# Tuning a minibinder against a Corallococcus DUF4360 protein

The target is a DUF4360 domain-containing protein from Corallococcus.

Target sequence: MAAGGRGGNATVTGSITYPESGLQGSPCSSVSVKVTEGNSAALGSGEVKQSRKNTCSYTVGNLPDGAELKVELVVDAGLKCASGAAPTASPEPTTVNIGRFGAKVISYKLACG

Starting minibinder: SEEEDEEDDAGLSPEQRLRRLYQKFLIKLNKKLAEMEEEEAEKEFVAKVSKATGLSKAELREKFKIWIKNSDAFEEWAEKNPEEFEKMAAAMS

Here is the predicted structure of the unmutated complex.
């Protein structure tokens, strides 16, 4: 069932925080969390929602369990710091392997300067 | 919701049911942490869970601090203490 990779039961979830000032636009609508398995196309990024003033939340479900997955924050090119530079994000892309019905929490922080 | 059509518990082993409960709990806890300050979330967790379990408030504060940074430690504890975890999950639902 190689084509049915989205039929899995693993989940990645977490928050995305950003500075109170210094970013132009709407950060929660300008980021996504991309999950890929090997060289395949992205499995999804889940909806990123504003949860409070400087914080978004996200969940990417139905991921293949037992697979080596790369998880990364993708920042829309239009999201800029006041300086005009792109914000930086941490942590760097992460590789995880999640068991059936497992979950991993990965939380990101955006920064300017 | 319709995307939960794989939730047929009748076909799950006790271990799989526990893992599913853990997954749901962790997602809900993360959403709560994203909605409020960590200190507020800790207070709510400690209050609800101490009432539902035999764990002291001091022990719960320590566990909360560890578990929000290390989900593997939480998972290991839940596997070794399934009845206490089930009470915790119910209290936070």
């Amino acid at each position: 069932m190689a084509a049915g990779g989205r039929g899995g039961n693993a989940t990645v979830t977490g928050s995305i925080t950003y500075p109170e000032s210094g970013l132009q636009g709407s950060p929660c609508s300008s980021v996504s969390v991309k999950v890929t398995e090997g060289n395949s196309a992205a499995l999804g990024s889940g909806e990123v929602k504003q949860s409070r003033k400087n914080t978004c939340s996200y969940t990417v479900g139905n991921l293949p369990d037992g697979a080596e997955l790369k998880v990364e924050l993708v920042v829309d090119a239009g999201l800029k710091c006041a300086s005009g530079a792109a914000p930086t994000a941490s942590p760097e892309p992460t590789t995880v392997n999640i068991g059936r019905f497992g979950a991993k929490v990965i939380s990101y922080k955006l920064a300017c300067g | 919701s319709e995307e939960e059509d794989e939730e047929d518990d009748a076909g799950l082993s006790p271990e799989q049911r526990l893992r599913r409960l853990y997954q749901k709990f962790l997602i809900k806890l993360n959403k709560k942490l994203a909605e409020m300050e960590e200190e507020e979330a800790e207070k709510e967790f400690v209050a609800k869970v101490s009432k539902a379990t035999g764990l002291s408030k001091a022990e719960l504060r320590e566990k909360f601090k560890i578990w929000i940074k290390n989900s593997d430690a939480f998972e290991e504890w839940a596997e070794k203490n399934p009845e206490e975890f089930e009470k915790m999950a119910a209290a936070m639902s």

Every structure and binding verdict here is a computed prediction, not a measurement.

## Helix 4 and its neighbors

Q: The first candidate is N70D. Binder N70 sits in the loop before helix 4 and makes no consistent contact with the target. How does the swap affect predicted binding?

A: Positively. D70 has no regular partner on the target either, so contacts don't explain the gain. Aspartate often stabilizes the start of a helix, which may be its role here. This candidate becomes the current lead.

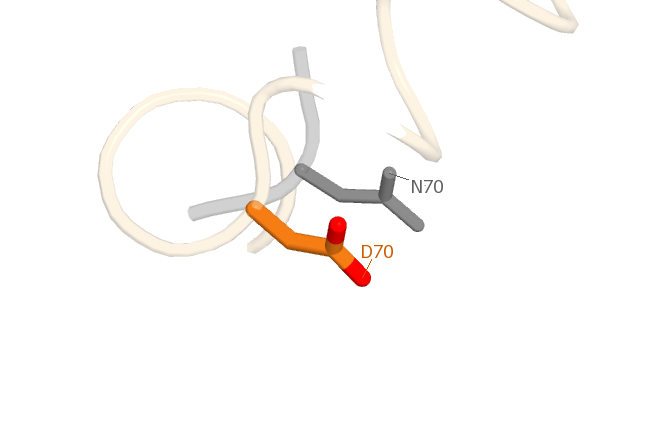
N70D, with the old side chain in gray and the new one in orange; target residues, blue in close-ups, are too distant to appear here. Here and below, any dashes link polar atoms that lie close in one sampled model; only those that persist from model to model count as bonds in the text.

Q: On binder helix 4, E75 forms a salt bridge with target K104, while E79 pairs with target R100 and leans on F101. Is predicted binding preserved, improved, or reduced following E75D/E79A?

A: Greatly reduced, and the current lead stays. The binder no longer settles into a reliable position. Shortening one acid and removing the other could undo both charge pairs, though the effects can't be separated.

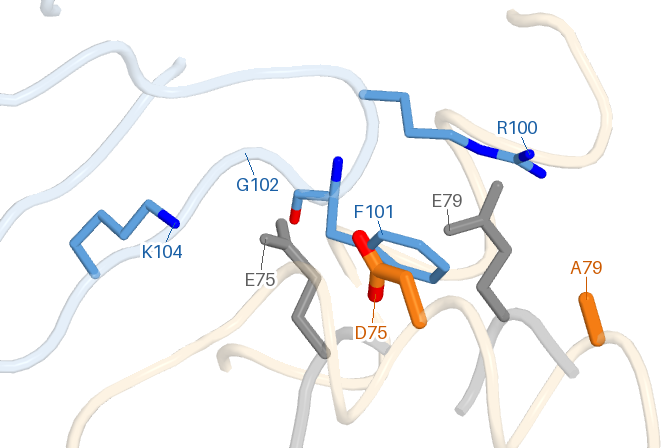
E75D/E79A laid onto the earlier design's pose, with target R100, F101, G102 and K104.

Q: Y22F/E75D combines the shorter acid opposite target K104 with a swap on helix 1, where binder Y22 rests against target F101 and A103. Going by the predictions, would I regret ordering it?

A: Probably; modelled binding gets far worse. No convincing complex emerges, and neither swap is kept. E75D is the common suspect in this candidate and the previous one, perhaps because aspartate falls short of the lysine, but neither tests it alone.

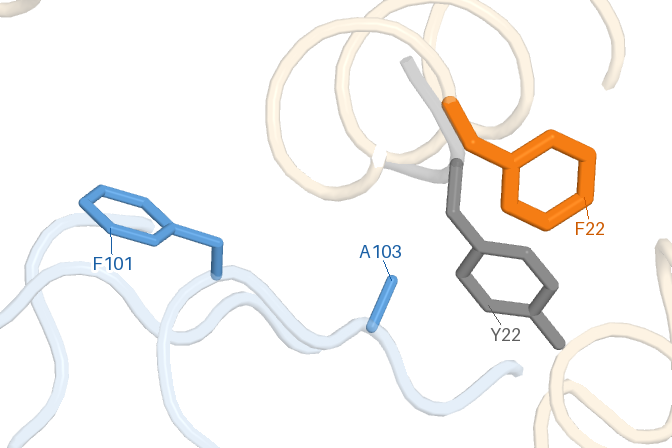
The Y22F swap beside target F101 and A103.

## Helix 1 and the target's strands and loops

Q: Binder N30, on helix 1, hydrogen-bonds to target T13 and the backbone of G14. Binder I68, on helix 3, has no lasting target contact. Is N30Q/I68V predicted to strengthen or weaken binding?

A: To weaken it, so both swaps are dropped. The binder's placement becomes uncertain. Glutamine keeps the amide but carries it one carbon farther out, which may spoil closely spaced hydrogen bonds. The smaller valine could also loosen the binder's own packing.

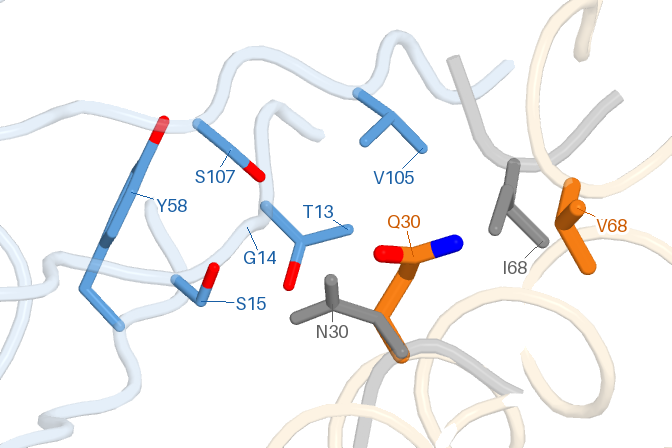
N30Q/I68V, with target residues including T13, G14, S15 and V105.

Q: Binder R19, on helix 1, hydrogen-bonds to target N9, forms a salt bridge with D65 and lies against F101 and G102. Binder M36, in a loop, only grazes target R52. Is R19N/M36D expected to harm or help the complex?

A: To harm it badly, and the current lead stands. There is no trustworthy arrangement to inspect. Asparagine lacks the reach and charge that let arginine span those target loops, making it a plausible cause, although M36D may contribute.

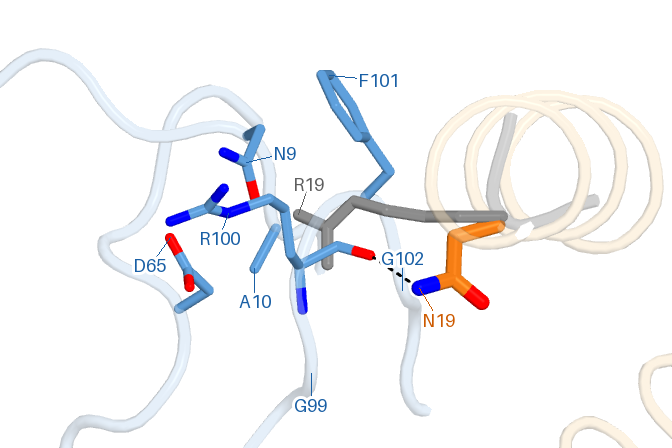
R19N among target N9, D65, F101, G102 and their neighbors.

## Around target R100, F101 and R52

Q: E79D shortens the helix 4 glutamate that meets target R100 and F101. Which predicted bin does it belong in: stronger binder, weaker binder, or no change?

A: Weaker binder, so E79 stays. The model cannot place this candidate with confidence. Since the charge is unchanged, glutamate's length probably matters, both for reaching the arginine and for lying along the aromatic ring.

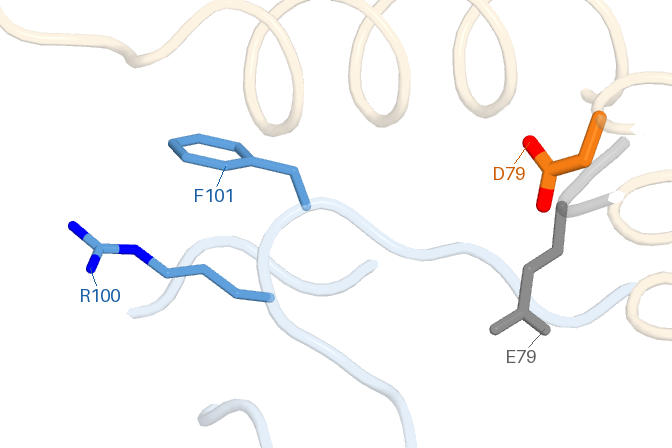
E79D next to target R100 and F101.

Q: Binder E37, in the loop after helix 1, forms a salt bridge with target R52. How is modelled binding affected by E37G?

A: Negatively, and the swap is discarded. G37 just brushes the arginine, while binder Q23 gains a hydrogen bond to the backbone of target F101. The cost may come from the missing charge pair, from glycine making the loop floppier, or from both.

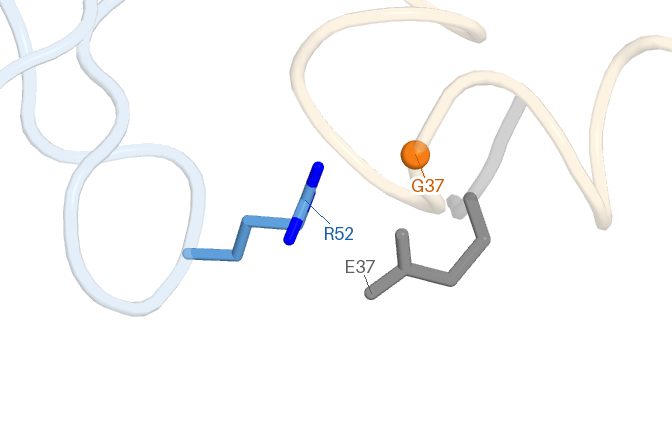
E37G near target R52.

Q: Binder A78, on helix 4, makes only glancing contact with target F101. Does A78F preserve, improve, or reduce predicted binding?

A: It roughly preserves it, which leaves the current lead in place. F78 finds no consistent target contact, and binder Q23 stops resting on target G102. A second aromatic ring might have stacked on the target's, but this one apparently doesn't fit the geometry.

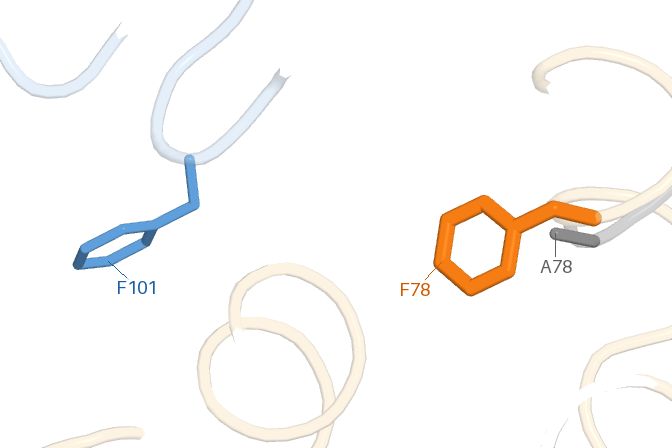
A78F with target F101.

Q: Binder E35, at the end of helix 1, skims target S51 and R52. Is E35D a swap I'd expect to regret ordering?

A: Probably; predicted binding gets worse, so E35 remains. No dependable binding position is found, and such faint original contacts don't explain why. Aspartate's weaker preference for helices is one possibility.

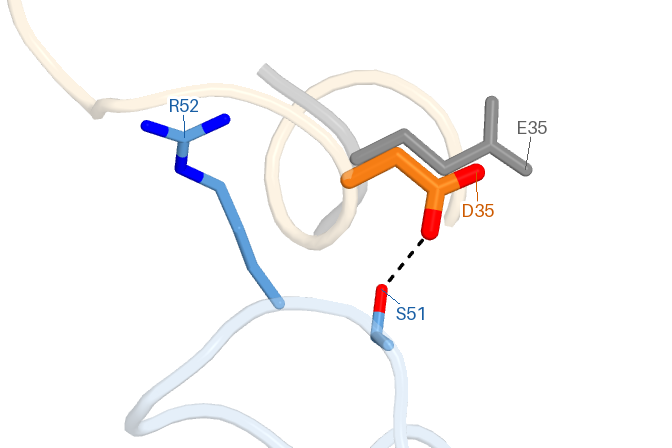
E35D alongside target S51 and R52.

Q: Y22F/A78V removes the hydroxyl from the binder ring lying against target F101 and A103, and enlarges the helix 4 alanine at the fringe of F101. Is it predicted to strengthen or weaken binding?

A: To strengthen it considerably, and both swaps join N70D in the current lead. F22 keeps the tyrosine's partners, and V78 now presses against target F101. Elsewhere, binder S71 gains contact with target K104, while binder A34 loses its backbone hydrogen bond to target S51.

A snugger nonpolar setting for target F101 is a reasonable explanation, though neither swap can claim the credit alone. The result also adds to the suspicion that E75D was the trouble in Y22F/E75D.

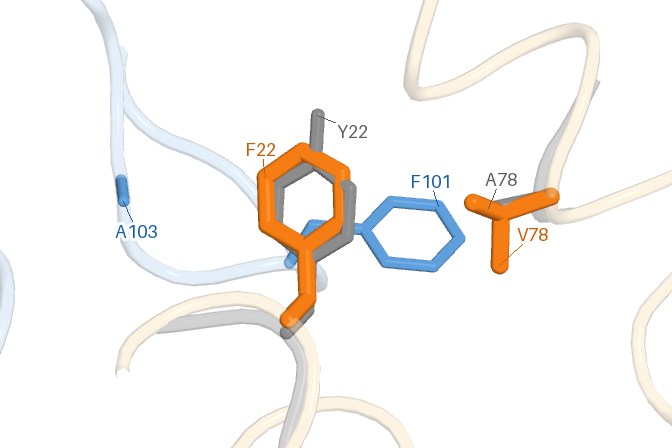
Y22F/A78V around target F101 and A103.

## Along the target's strands

Q: Binder S71, on helix 4, nestles against target K104 and V105 and hydrogen-bonds to the V105 backbone. E37Q/S71V replaces it and also neutralizes the binder's loop partner for target R52. Is that harmful or helpful to the modelled complex?

A: Very harmful, and neither swap carries forward. The binder has no well-defined position on the target. Valine's side chain cannot hydrogen-bond and glutamine cannot form a salt bridge, so either loss could be responsible.

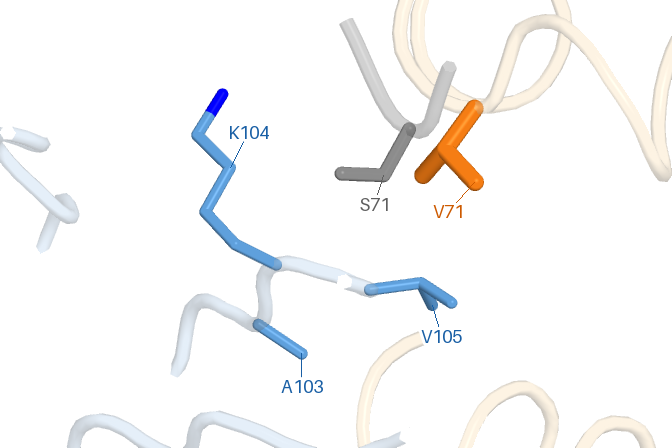
S71V beside target A103, K104 and V105.

Q: Binder I27, on helix 1, lies across target T11 and T13. Where do the predictions sort I27Q: stronger binder, weaker binder, or no change?

A: Much weaker binder, so I27 stays. Q27 makes a hydrogen bond to target T59 but gives up the original packing. Threonine has a methyl group as well as a hydroxyl, and this patch seems to value nonpolar cover more than a new polar partner.

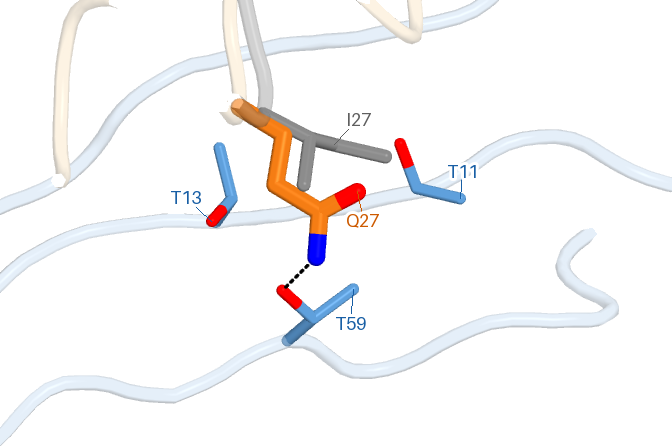
I27Q with target T11, T13 and T59.

Q: Binder E6 is a loop residue with no regular target partner. Binder Q23, on helix 1, hydrogen-bonds to the backbones of target N9 and G102 and touches G102 and A103. What does E6S/Q23N do to predicted binding?

A: It lowers it sharply, and the current lead holds. S6 stays out of the interface. N23 keeps the bond to target G102 and the contact with A103, but trades N9 for T11.

The binder also loses salt bridges from E37 to target R52 and from E75 to target K104, along with R19's bond to the target G99 backbone. The shorter amide may shift how the whole binder sits, although E6S cannot be ruled out.

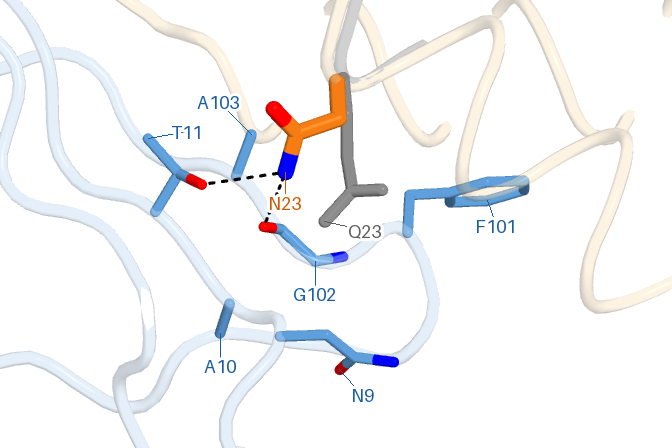
Q23N amid target residues including N9, T11, G102 and A103.

## Helix 4 beside target K104 and V105

Q: Binder F74 belongs to helix 4 but has no sustained contact with the target. Is computed binding preserved, improved, or reduced following F74L?

A: Improved, and F74L joins the current lead. L74 doesn't engage the target either. Farther away, target R52 gains a hydrogen bond to the backbone of binder M36 and loses its salt bridge with binder E37, so that charge pair appears dispensable here. The benefit looks indirect, perhaps arising from how the binder's helices fit together.

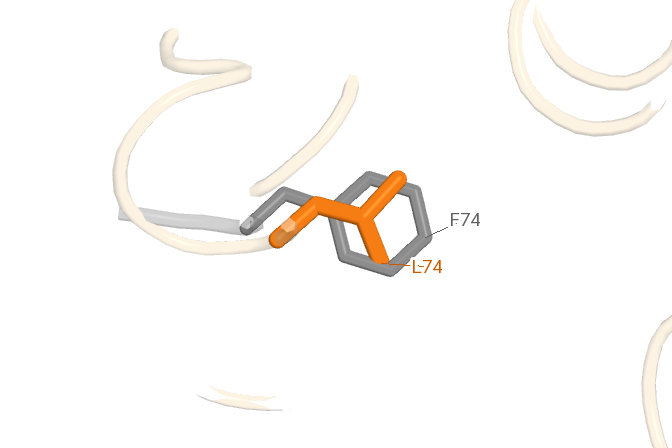
F74L, with no target residue near enough to be drawn.

Q: Binder D72, on helix 4, forms a salt bridge with target K104. Would the predictions make me regret ordering D72Q?

A: Not really; modelled binding is about the same, and the current lead keeps D72. Q72 hydrogen-bonds to the same lysine, while the bond between binder M36 and target R52 disappears. A neutral polar partner seems sufficient at this position.

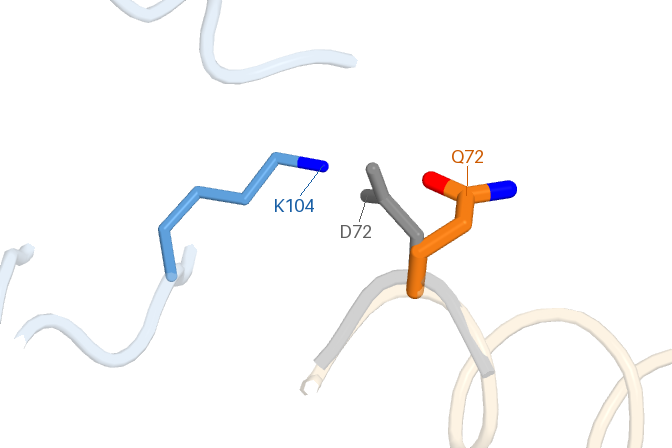
D72Q facing target K104.

Q: Binder loop residue D70 now brushes target V105, while binder S71 still touches target K104 and V105 and bonds to the V105 backbone. Is D70I/S71V expected to strengthen or weaken binding?

A: To weaken it substantially, so both swaps are left behind. I70 has no persistent target contact, and V71 retains only the packing against target V105. Binder L26 loses touch with target T13, although binder E37 pairs with target R52 again.

Both candidates containing S71V fare poorly, which hints that the serine hydroxyl matters. However, this one also removes the aspartate that helped earlier, so the blame may be shared.

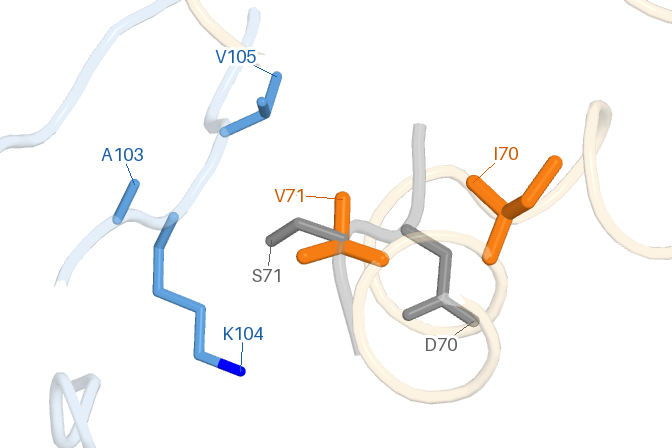
D70I/S71V near target A103, K104 and V105.

Q: S71Q alone puts a longer polar side chain where the binder's serine meets target K104 and V105. Is it predicted to be harmful or helpful?

A: Harmful, and S71 stays. Q71 hydrogen-bonds to the backbones of target A103 and V105 and still touches K104, and binder E37 regains its bridge to target R52. But on helix 1, binder L26 loses contact with target T13, and binder N30 loses its hydrogen bonds to target T13 and the S15 backbone.

Glutamine may make room for itself by nudging helix 1 out of place. Together with the valine candidates, this suggests the position needs to be both small and polar.

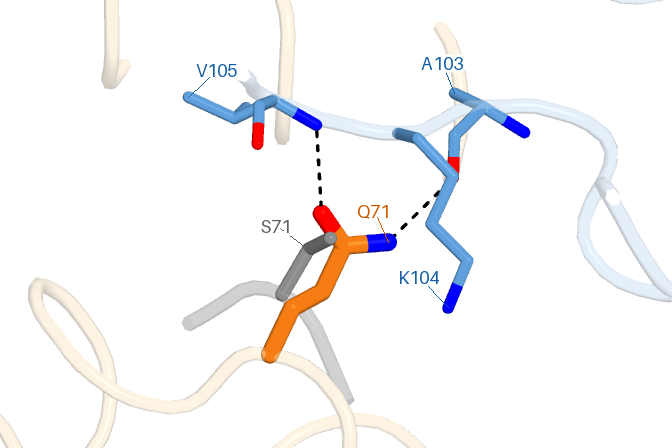
S71Q against target A103, K104 and V105.

## What this target wants from a binder

The best design overall carries Y22F/N70D/F74L/A78V. It is predicted to bind far better than the starting design, with a confidently modelled interface.

Final sequence: SEEEDEEDDAGLSPEQRLRRLFQKFLIKLNKKLAEMEEEEAEKEFVAKVSKATGLSKAELREKFKIWIKDSDALEEWVEKNPEEFEKMAAAMS

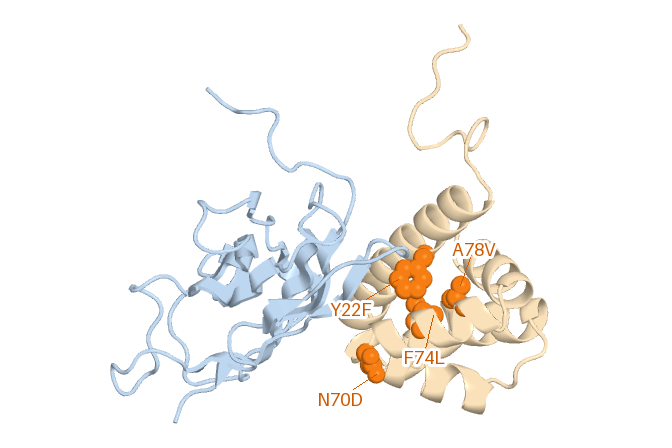
The whole final complex, with the target in pale blue, the binder in pale orange and side chains that differ from the start as orange spheres.

The predictions favor nonpolar cover for target F101, supplied by binder L18, F22 and V78; a bulky phenylalanine at 78 brings no gain. Binder L26 and I27 extend that cover across the target's strands, where glutamine at 27 is costly.

Around this patch, they favor polar side chains of particular lengths. On helix 1, R19 reaches target N9 and D65, Q23 bonds to the target's loop backbone, and N30 engages target T13 through S15. On helix 4, small S71 meets the target V105 backbone, while E75 and E79 pair with target K104 and R100, respectively. Binder position 72 accepts either aspartate or glutamine.

The clearest changes to avoid are I27Q, E79D, S71Q, E35D and E37G, each predicted to weaken binding on its own. Resizing binder residues 19, 23, 30 or 75 also looks risky, though that evidence comes from paired swaps. Finally, the predictions favor aspartate at 70 and leucine at 74, so binder positions with little or no target contact deserve attention too.